# Designing a minibinder against a bacterial NIPSNAP domain protein

Target, a bacterial NIPSNAP domain-containing protein: MSSIRTTLFACAAGLALGAFTLTMNGSAAAEPQAEGIYELRTYTAAEGKLDALEARFKNHTMKLFEKHGMKNVIYWKPTNAETSKNTLIYVLWHKSEDAAKASFAAFRKDPDWVAAKSESEKDGSLTIPGGVVSVYMKATDWSPKLR

Starting minibinder, 94 residues: NNIEIMRRLLIELGMIIRELAKASGVSVSIPEIWPDMSEEELQEAARRLARALARLARRTARSSGAGSPRRRRLIRRAMRVYRRFKRYSEEVKR

Folding the sequences together gives this model.
């Protein structure tokens, strides 16, 4: 359930009952940034396979990530002429690195994923060898909120 | 750590096998090596790659074409990478 965002200055009274939604607002504002860990994933598609890779994400992978406890944060592509031809970059949120490991293990065994992967790769792999790179990250406490 | 080294070795092996398949005029499905694969998943991927290598090696042994020396060098390099993977695999099991 998305949290209600409230500015502190609207809160009247340091009265306990008028307790500020500041902490709730701060908690809501920091939900994906403060309580878990982010994962930056960079995919390098095999020659001519970027569109197929994107289609698999759009039609299957994003939903399956959510099914297995991984939250989709953002998907984007470089604008550089060379890398835009083969590069997809995205960010996931996980409760922890251990949770991410478990989520991906379950995801890789999901029959819906196995079927989608098999179908999309009937004419060869969609990524180059080593074309999936991952970095786990935490937001700094001074970082702006993700938009 | 040994799991990360194992992962990097399988990626390298996959690159060599892809190049070998191209030089052999055949298409090969290369297992995708994910950053968070468990040791068991890496071992399964390694077995798939080893089987592909064996098939390509047998195909190369039967050929006498001009490209055979390059394919043989790729096979030797792939075998070295695979043996390194196996050494690290044994260390992890300890």
């Amino acid at each position: 359930m998305s949290s209600i965002r409230t500015t502190l200055f609207a809160c009247a009274a340091g009265l306990a009952l008028g307790a500020f939604t500041l902490t709730m607002n701060g908690s809501a504002a920091a939900e994906p940034q403060a309580e878990g860990i982010y994962e930056l994933r960079t995919y390098t598609a095999a020659e001519g396979k970027l569109d197929a890779l994107e289609a698999r994400f759009k039609n299957h992978t994003m939903k399956l990530f959510e099914k297995h406890g991984m939250k989709n944060v953002i998907y984007w592509k470089p604008t550089n002429a060379e890398t835009s031809k083969n590069t997809l970059i995205y960010v996931l949120w996980h409760k922890s690195e251990d949770a991410a490991k478990a989520s991906f293990a379950a995801f890789r065994k999901d029959p819906d994923w196995v079927a989608a992967k098999s179908e999309s790769e009937k004419d060869g792999s969609l990524t180059i060898p080593g074309g999936v790179v991952s970095v786990y990250m935490k937001a700094t406490d001074w970082s702006p909120k993700l938009r | 750590n040994n799991i990360e080294i194992m992962r990097r070795l399988l990626i390298e092996l996959g690159m060599i096998i892809r190049e070998l398949a191209k030089a052999s005029g055949v298409s090969v499905s290369i297992p995708e090596i994910w950053p968070d694969m468990s040791e068991e998943e890496l071992q399964e991927a390694a077995r798939r790659l080893a089987r592909a290598l064996a098939r390509l090696a047998r195909r190369t042994a039967r050929s006498s074409g001009a490209g055979s020396p390059r394919r043989r060098r790729l096979i030797r390099r792939a075998m070295r990478v695979y043996r390194r993977f196996k050494r690290y695999s044994e260390e992890v099991k300890r």

The site on the target combined a helical stretch (Phe104, Arg108, Trp113, Lys117, Glu121), strand residues (Arg41, Tyr43, Val132, Ser134) and a loop running from Asp123 to Gly130. The binder approached it with its first two helices and the long loop between them. All structures and binding effects here were predicted by computer, and none was measured.

Each step mutated the best design so far, called the reference, and was judged against it.

## Trp34 and Met15

Step 1, W34F, left computed binding about the same. In the binder's loop, Trp34 had packed against target Arg41, Phe104, Phe107, Arg108 and Trp113, while the smaller phenylalanine reached only Arg108 and Val132. Binder Ser27 and Val28 gained hydrogen bonds to the target loop, which may have offset the lost packing. The starting design stayed the reference.

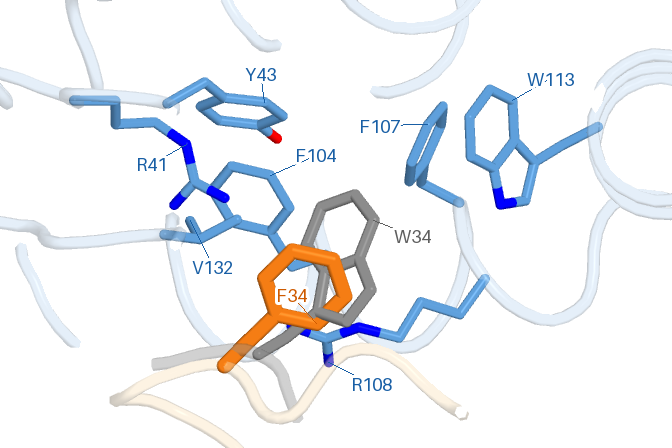
W34F near target Arg41, Phe104, Arg108, Trp113 and Val132, with the old side chain in gray, the new one in orange and target residues in blue. Throughout, dashed lines are the polar contacts of just the one model drawn; a bond that most other predictions lack is treated as absent in the text.

M15L, in step 2, was predicted to be tolerated, with no real gain, and was not kept. Leucine rested on target Pro129 from helix 1 just as methionine had, suggesting that either nonpolar side chain could cover the proline ring.

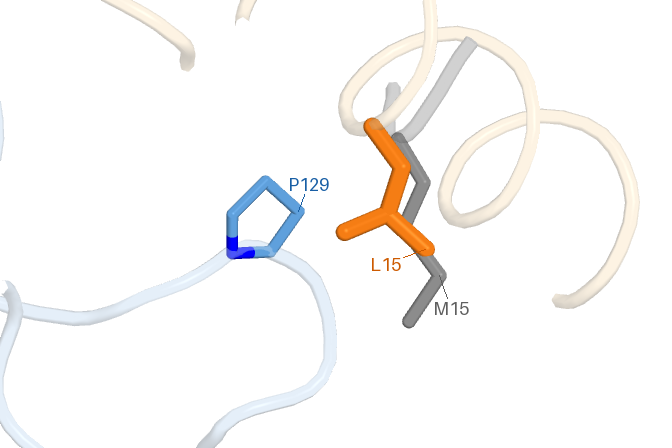
M15L beside target Pro129.

## Around target Arg108

Step 3 introduced M37R, which was expected to give a weaker binder. Met37, in the binder loop, had only grazed target Arg108, and the variant could not be placed reliably on the target. Repulsion between the two arginines was a plausible cause.

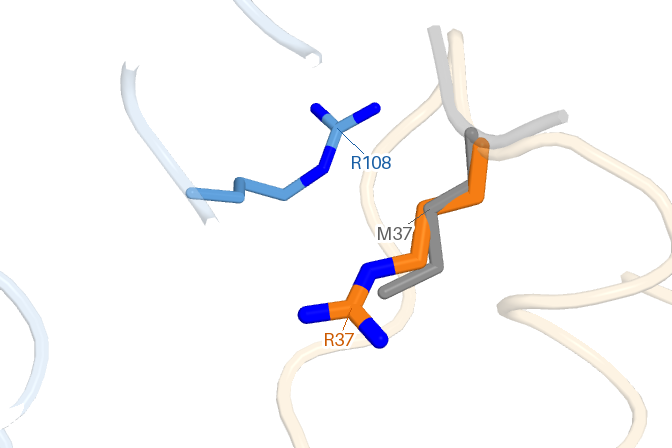
M37R beside target Arg108.

With I11Q+K22L+W34D in step 4, computed binding went down. In helix 1, Ile11 had packed on target Gly130, while Lys22 had no steady partner. Making both Ile11 and Trp34 polar may have stripped away too much nonpolar surface, but the binding mode became uncertain and no single mutation could be blamed.

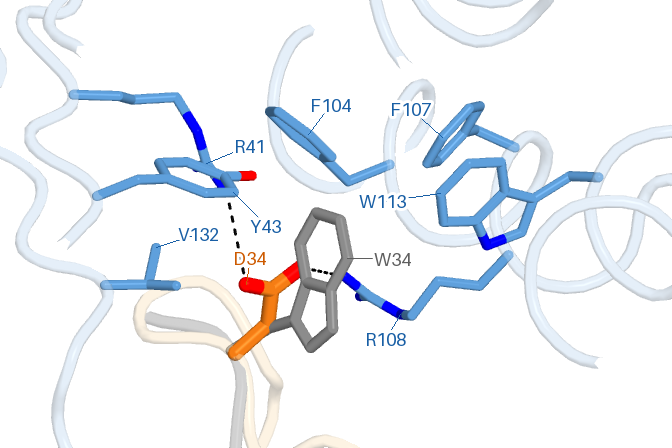
W34D near target Arg41, Phe104, Arg108 and Trp113.

The predicted effect of D36S, step 5, was negative. Binder Asp36 had lain against target Phe104 and formed a salt bridge with Arg108. Serine has no charge to pair with arginine, which probably explained why no dependable complex emerged.

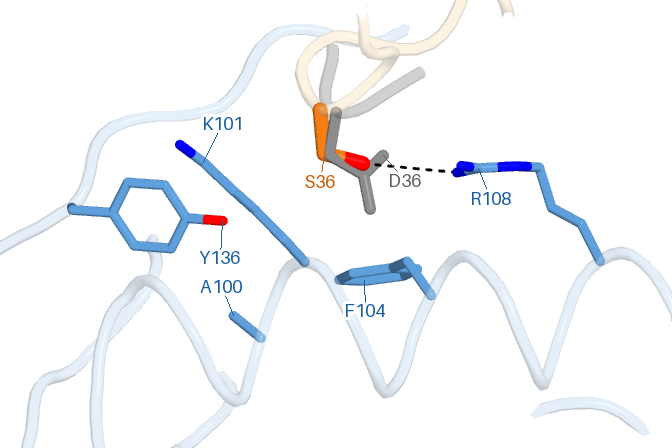
D36S near target Lys101, Phe104 and Arg108.

Step 6 made E39A, a better predicted binder and the new reference. Neither glutamate nor alanine at this helix 2 position touched the target steadily, so the benefit looked indirect. Elsewhere, binder Val28 gained a backbone hydrogen bond with target Ser125, Ser29 bonded to Glu121, and Met37 settled on Arg108, although Trp34 left Trp113. Alanine favors helices and may have steadied the end of the loop, but the contacts did not establish a cause.

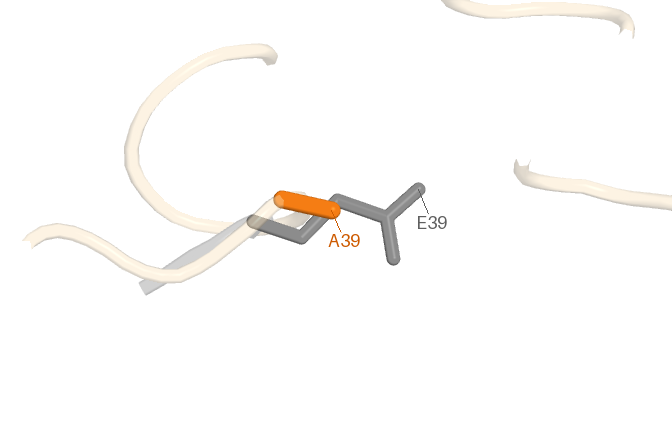
E39A, with no target residue close enough to be drawn.

W34Q, in step 7, made little difference to computed binding and was not carried forward. Glutamine only brushed target Arg41, Arg108 and Val132, and the binder shifted. Its Asp36 found a salt bridge with target Arg41 and its Glu32 bonded to Ser125, while the hydrogen bonds from positions 28 to 30 disappeared. Together with W34F, this suggested that the interface could rearrange to make up for the tryptophan.

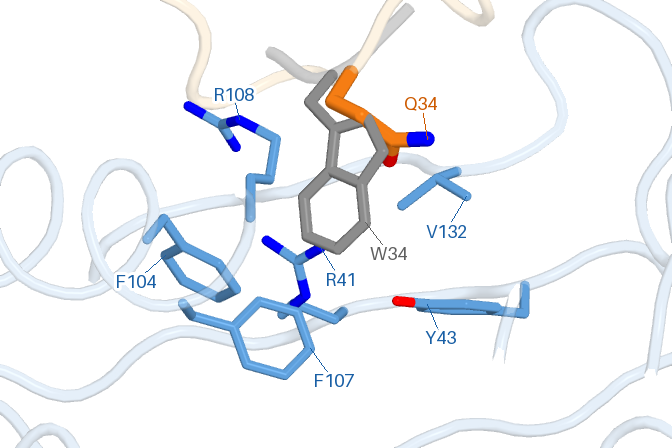
W34Q near target Arg41, Phe104, Arg108 and Val132.

## The binder loop along target Ser125 to Ser134

Step 8, E32T, was predicted to be advantageous and became the reference. Binder Glu32 had formed a salt bridge with target Lys117 and a hydrogen bond with Thr127, but it also sat near the like-charged Glu121. Threonine hydrogen-bonded to Ser125 and Thr127, including the latter's backbone, and packed against Thr127.

The binder moved as well: Ile33 gained a backbone bond with target Pro129, while Arg18, Val28 and Ser29 lost contacts. A short, neutral side chain apparently suited this spot, perhaps because it avoided repulsion from Glu121.

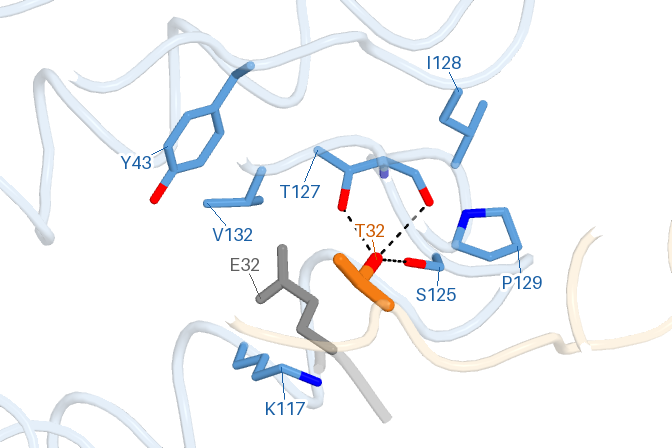
E32T near target Lys117, Ser125, Thr127 and Pro129.

S29Y+P31F+E41V, in step 9, was expected to be a much weaker binder, and its position on the target was unresolved. In the reference, binder Ser29 had no steady contact, Pro31 grazed target Pro129, and Glu41 in helix 2 packed and formed a salt bridge with Arg108. Losing that charge pair could have hurt, as could crowding the loop with aromatic rings, but the effects could not be separated.

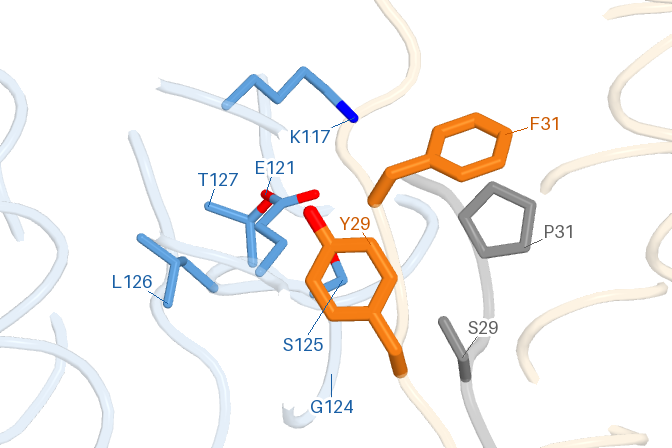
P31F and S29Y laid onto the earlier design's pose, near target Lys117, Glu121, Ser125 and Thr127.

In step 10, P35F sent computed binding sharply down. Binder Pro35 had packed on the target strand at Val132 and Ser134, and its replacement left no convincing complex. Proline is compact and restrains the backbone, so phenylalanine may have loosened the loop or been too bulky for the strand's surface.

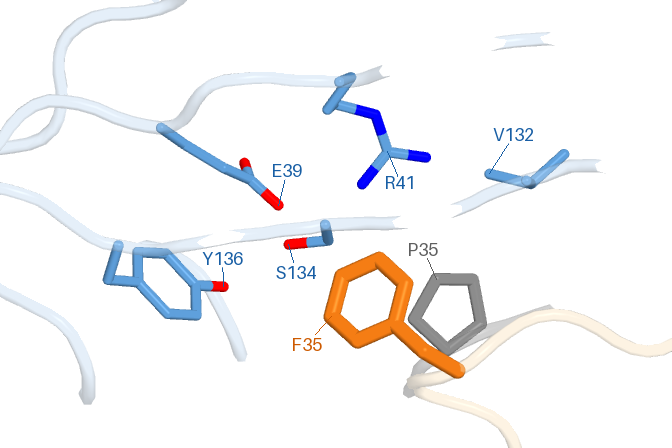
P35F laid onto the earlier design's pose, near target Arg41, Val132 and Ser134.

Step 11 combined I30V+P31V+P35K and was predicted to be severely damaging, again with no reliable placement. Binder Ile30 and Pro31 had made only glancing contact with the target loop, whereas Pro35 had packed on the strand. Given step 10, losing Pro35 was a likely contributor, though the other mutations may also have mattered.

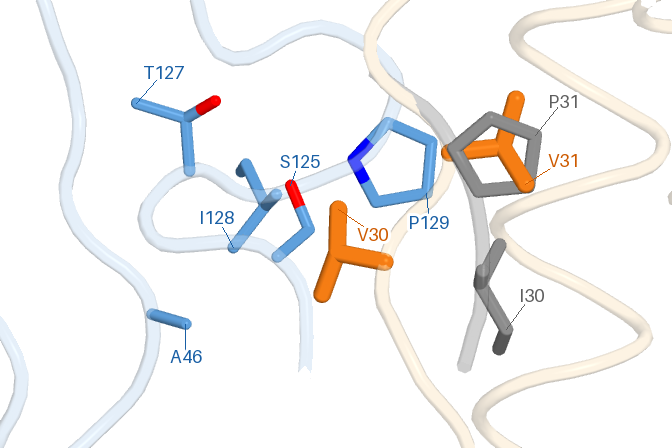
I30V and P31V laid onto the earlier design's pose, near target Ser125, Thr127 and Pro129.

## Helix 1 and the target loop

For G14A, step 12, the predicted effect was positive, and the variant became the reference. Binder Gly14 had scarcely reached target Pro129, but alanine packed against it, and Arg18 regained its own contact there. Trp34 picked up target Arg108, and Thr32 traded its bonds to Ser125 and Thr127 for one to Lys117. The added methyl group probably filled a small gap while stabilizing the helix.

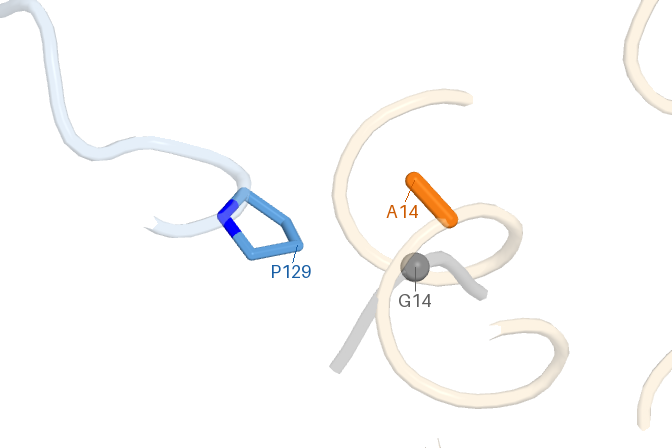
G14A beside target Pro129.

Step 13, M15R+W34Q+R72A, gave a far poorer predicted binder. Arg15 still packed on target Pro129, and position 72 in helix 3 had no steady contact before or after. Gln34 merely skimmed Arg41 and Val132, where tryptophan had packed on Arg108, Trp113, Lys117 and Val132. Since W34Q alone had been tolerated earlier, either the tryptophan mattered more in this reference or the other mutations contributed.

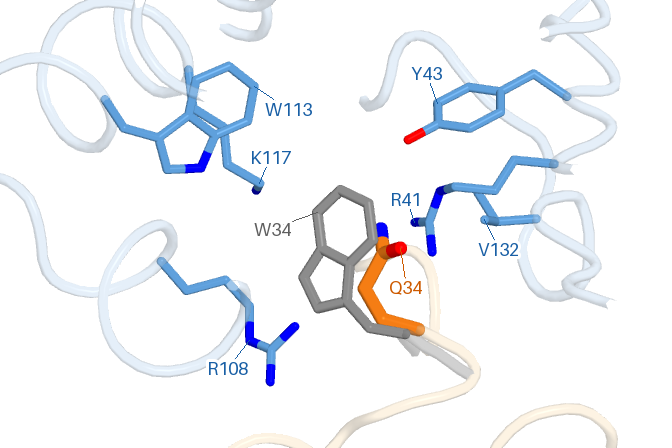
W34Q near target Arg41, Arg108, Trp113, Lys117 and Val132.

Computed binding fell steeply with I11M in step 14. Methionine packed on target Gly130 just as isoleucine had, so the contacts did not explain the loss. The stiffer, branched isoleucine may simply have fitted better.

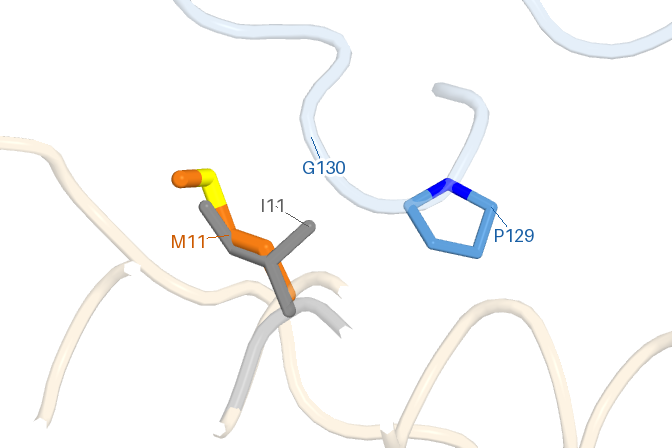
I11M beside target Pro129 and Gly130.

Step 15, M15S+R18V+I30L, was expected to be a stronger binder and was kept. The smaller Ser15 and Val18 both still packed on target Pro129. Where Ile30 had grazed Ser125, Leu30 used its backbone to hydrogen-bond with Lys117 and Ser125. Binder Ser27, Val28 and Ser29 bonded to target Asp123, Ser125 and Glu121 respectively, while Thr32 let go of Lys117. Trimming helix 1 may have let the loop lie closer, but the credit belonged to the combination.

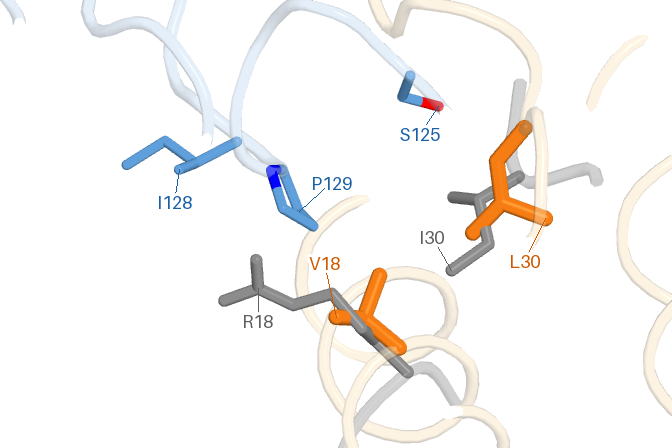
I30L and R18V near target Ser125, Ile128 and Pro129.

## The whole interface

The best design came from step 15 and carried G14A+M15S+R18V+I30L+E32T+E39A. It was a far better predicted binder than the start, with a confidently modelled interface.

Final sequence: NNIEIMRRLLIELASIIVELAKASGVSVSLPTIWPDMSAEELQEAARRLARALARLARRTARSSGAGSPRRRRLIRRAMRVYRRFKRYSEEVKR

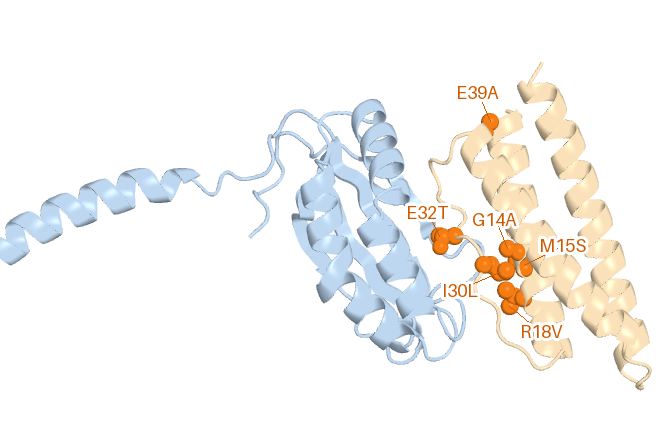
The final complex, with the target in pale blue, the binder in pale orange and side chains that differ from the start as orange spheres.

The predictions favored a close fit over target Pro129 and Gly130, with isoleucine at binder position 11, alanine at 14, and compact side chains at 15 and 18, though those last two were only tested together. Binder positions 27 to 30 supplied hydrogen bonds, many through the backbone, to target Lys117, Glu121, Asp123 and Ser125. Neutral residues were preferred over glutamate at 32 and 39.

Farther along, the models favored proline at 35 against target Val132 and Ser134, and aspartate at 36 facing Arg108, which also paired with binder Glu41. Trp34 offered broad packing but was replaceable in earlier references. The changes to avoid, by these predictions, were replacing Pro35, removing the acids near target Arg108, putting arginine at 37, and swapping Ile11 for methionine.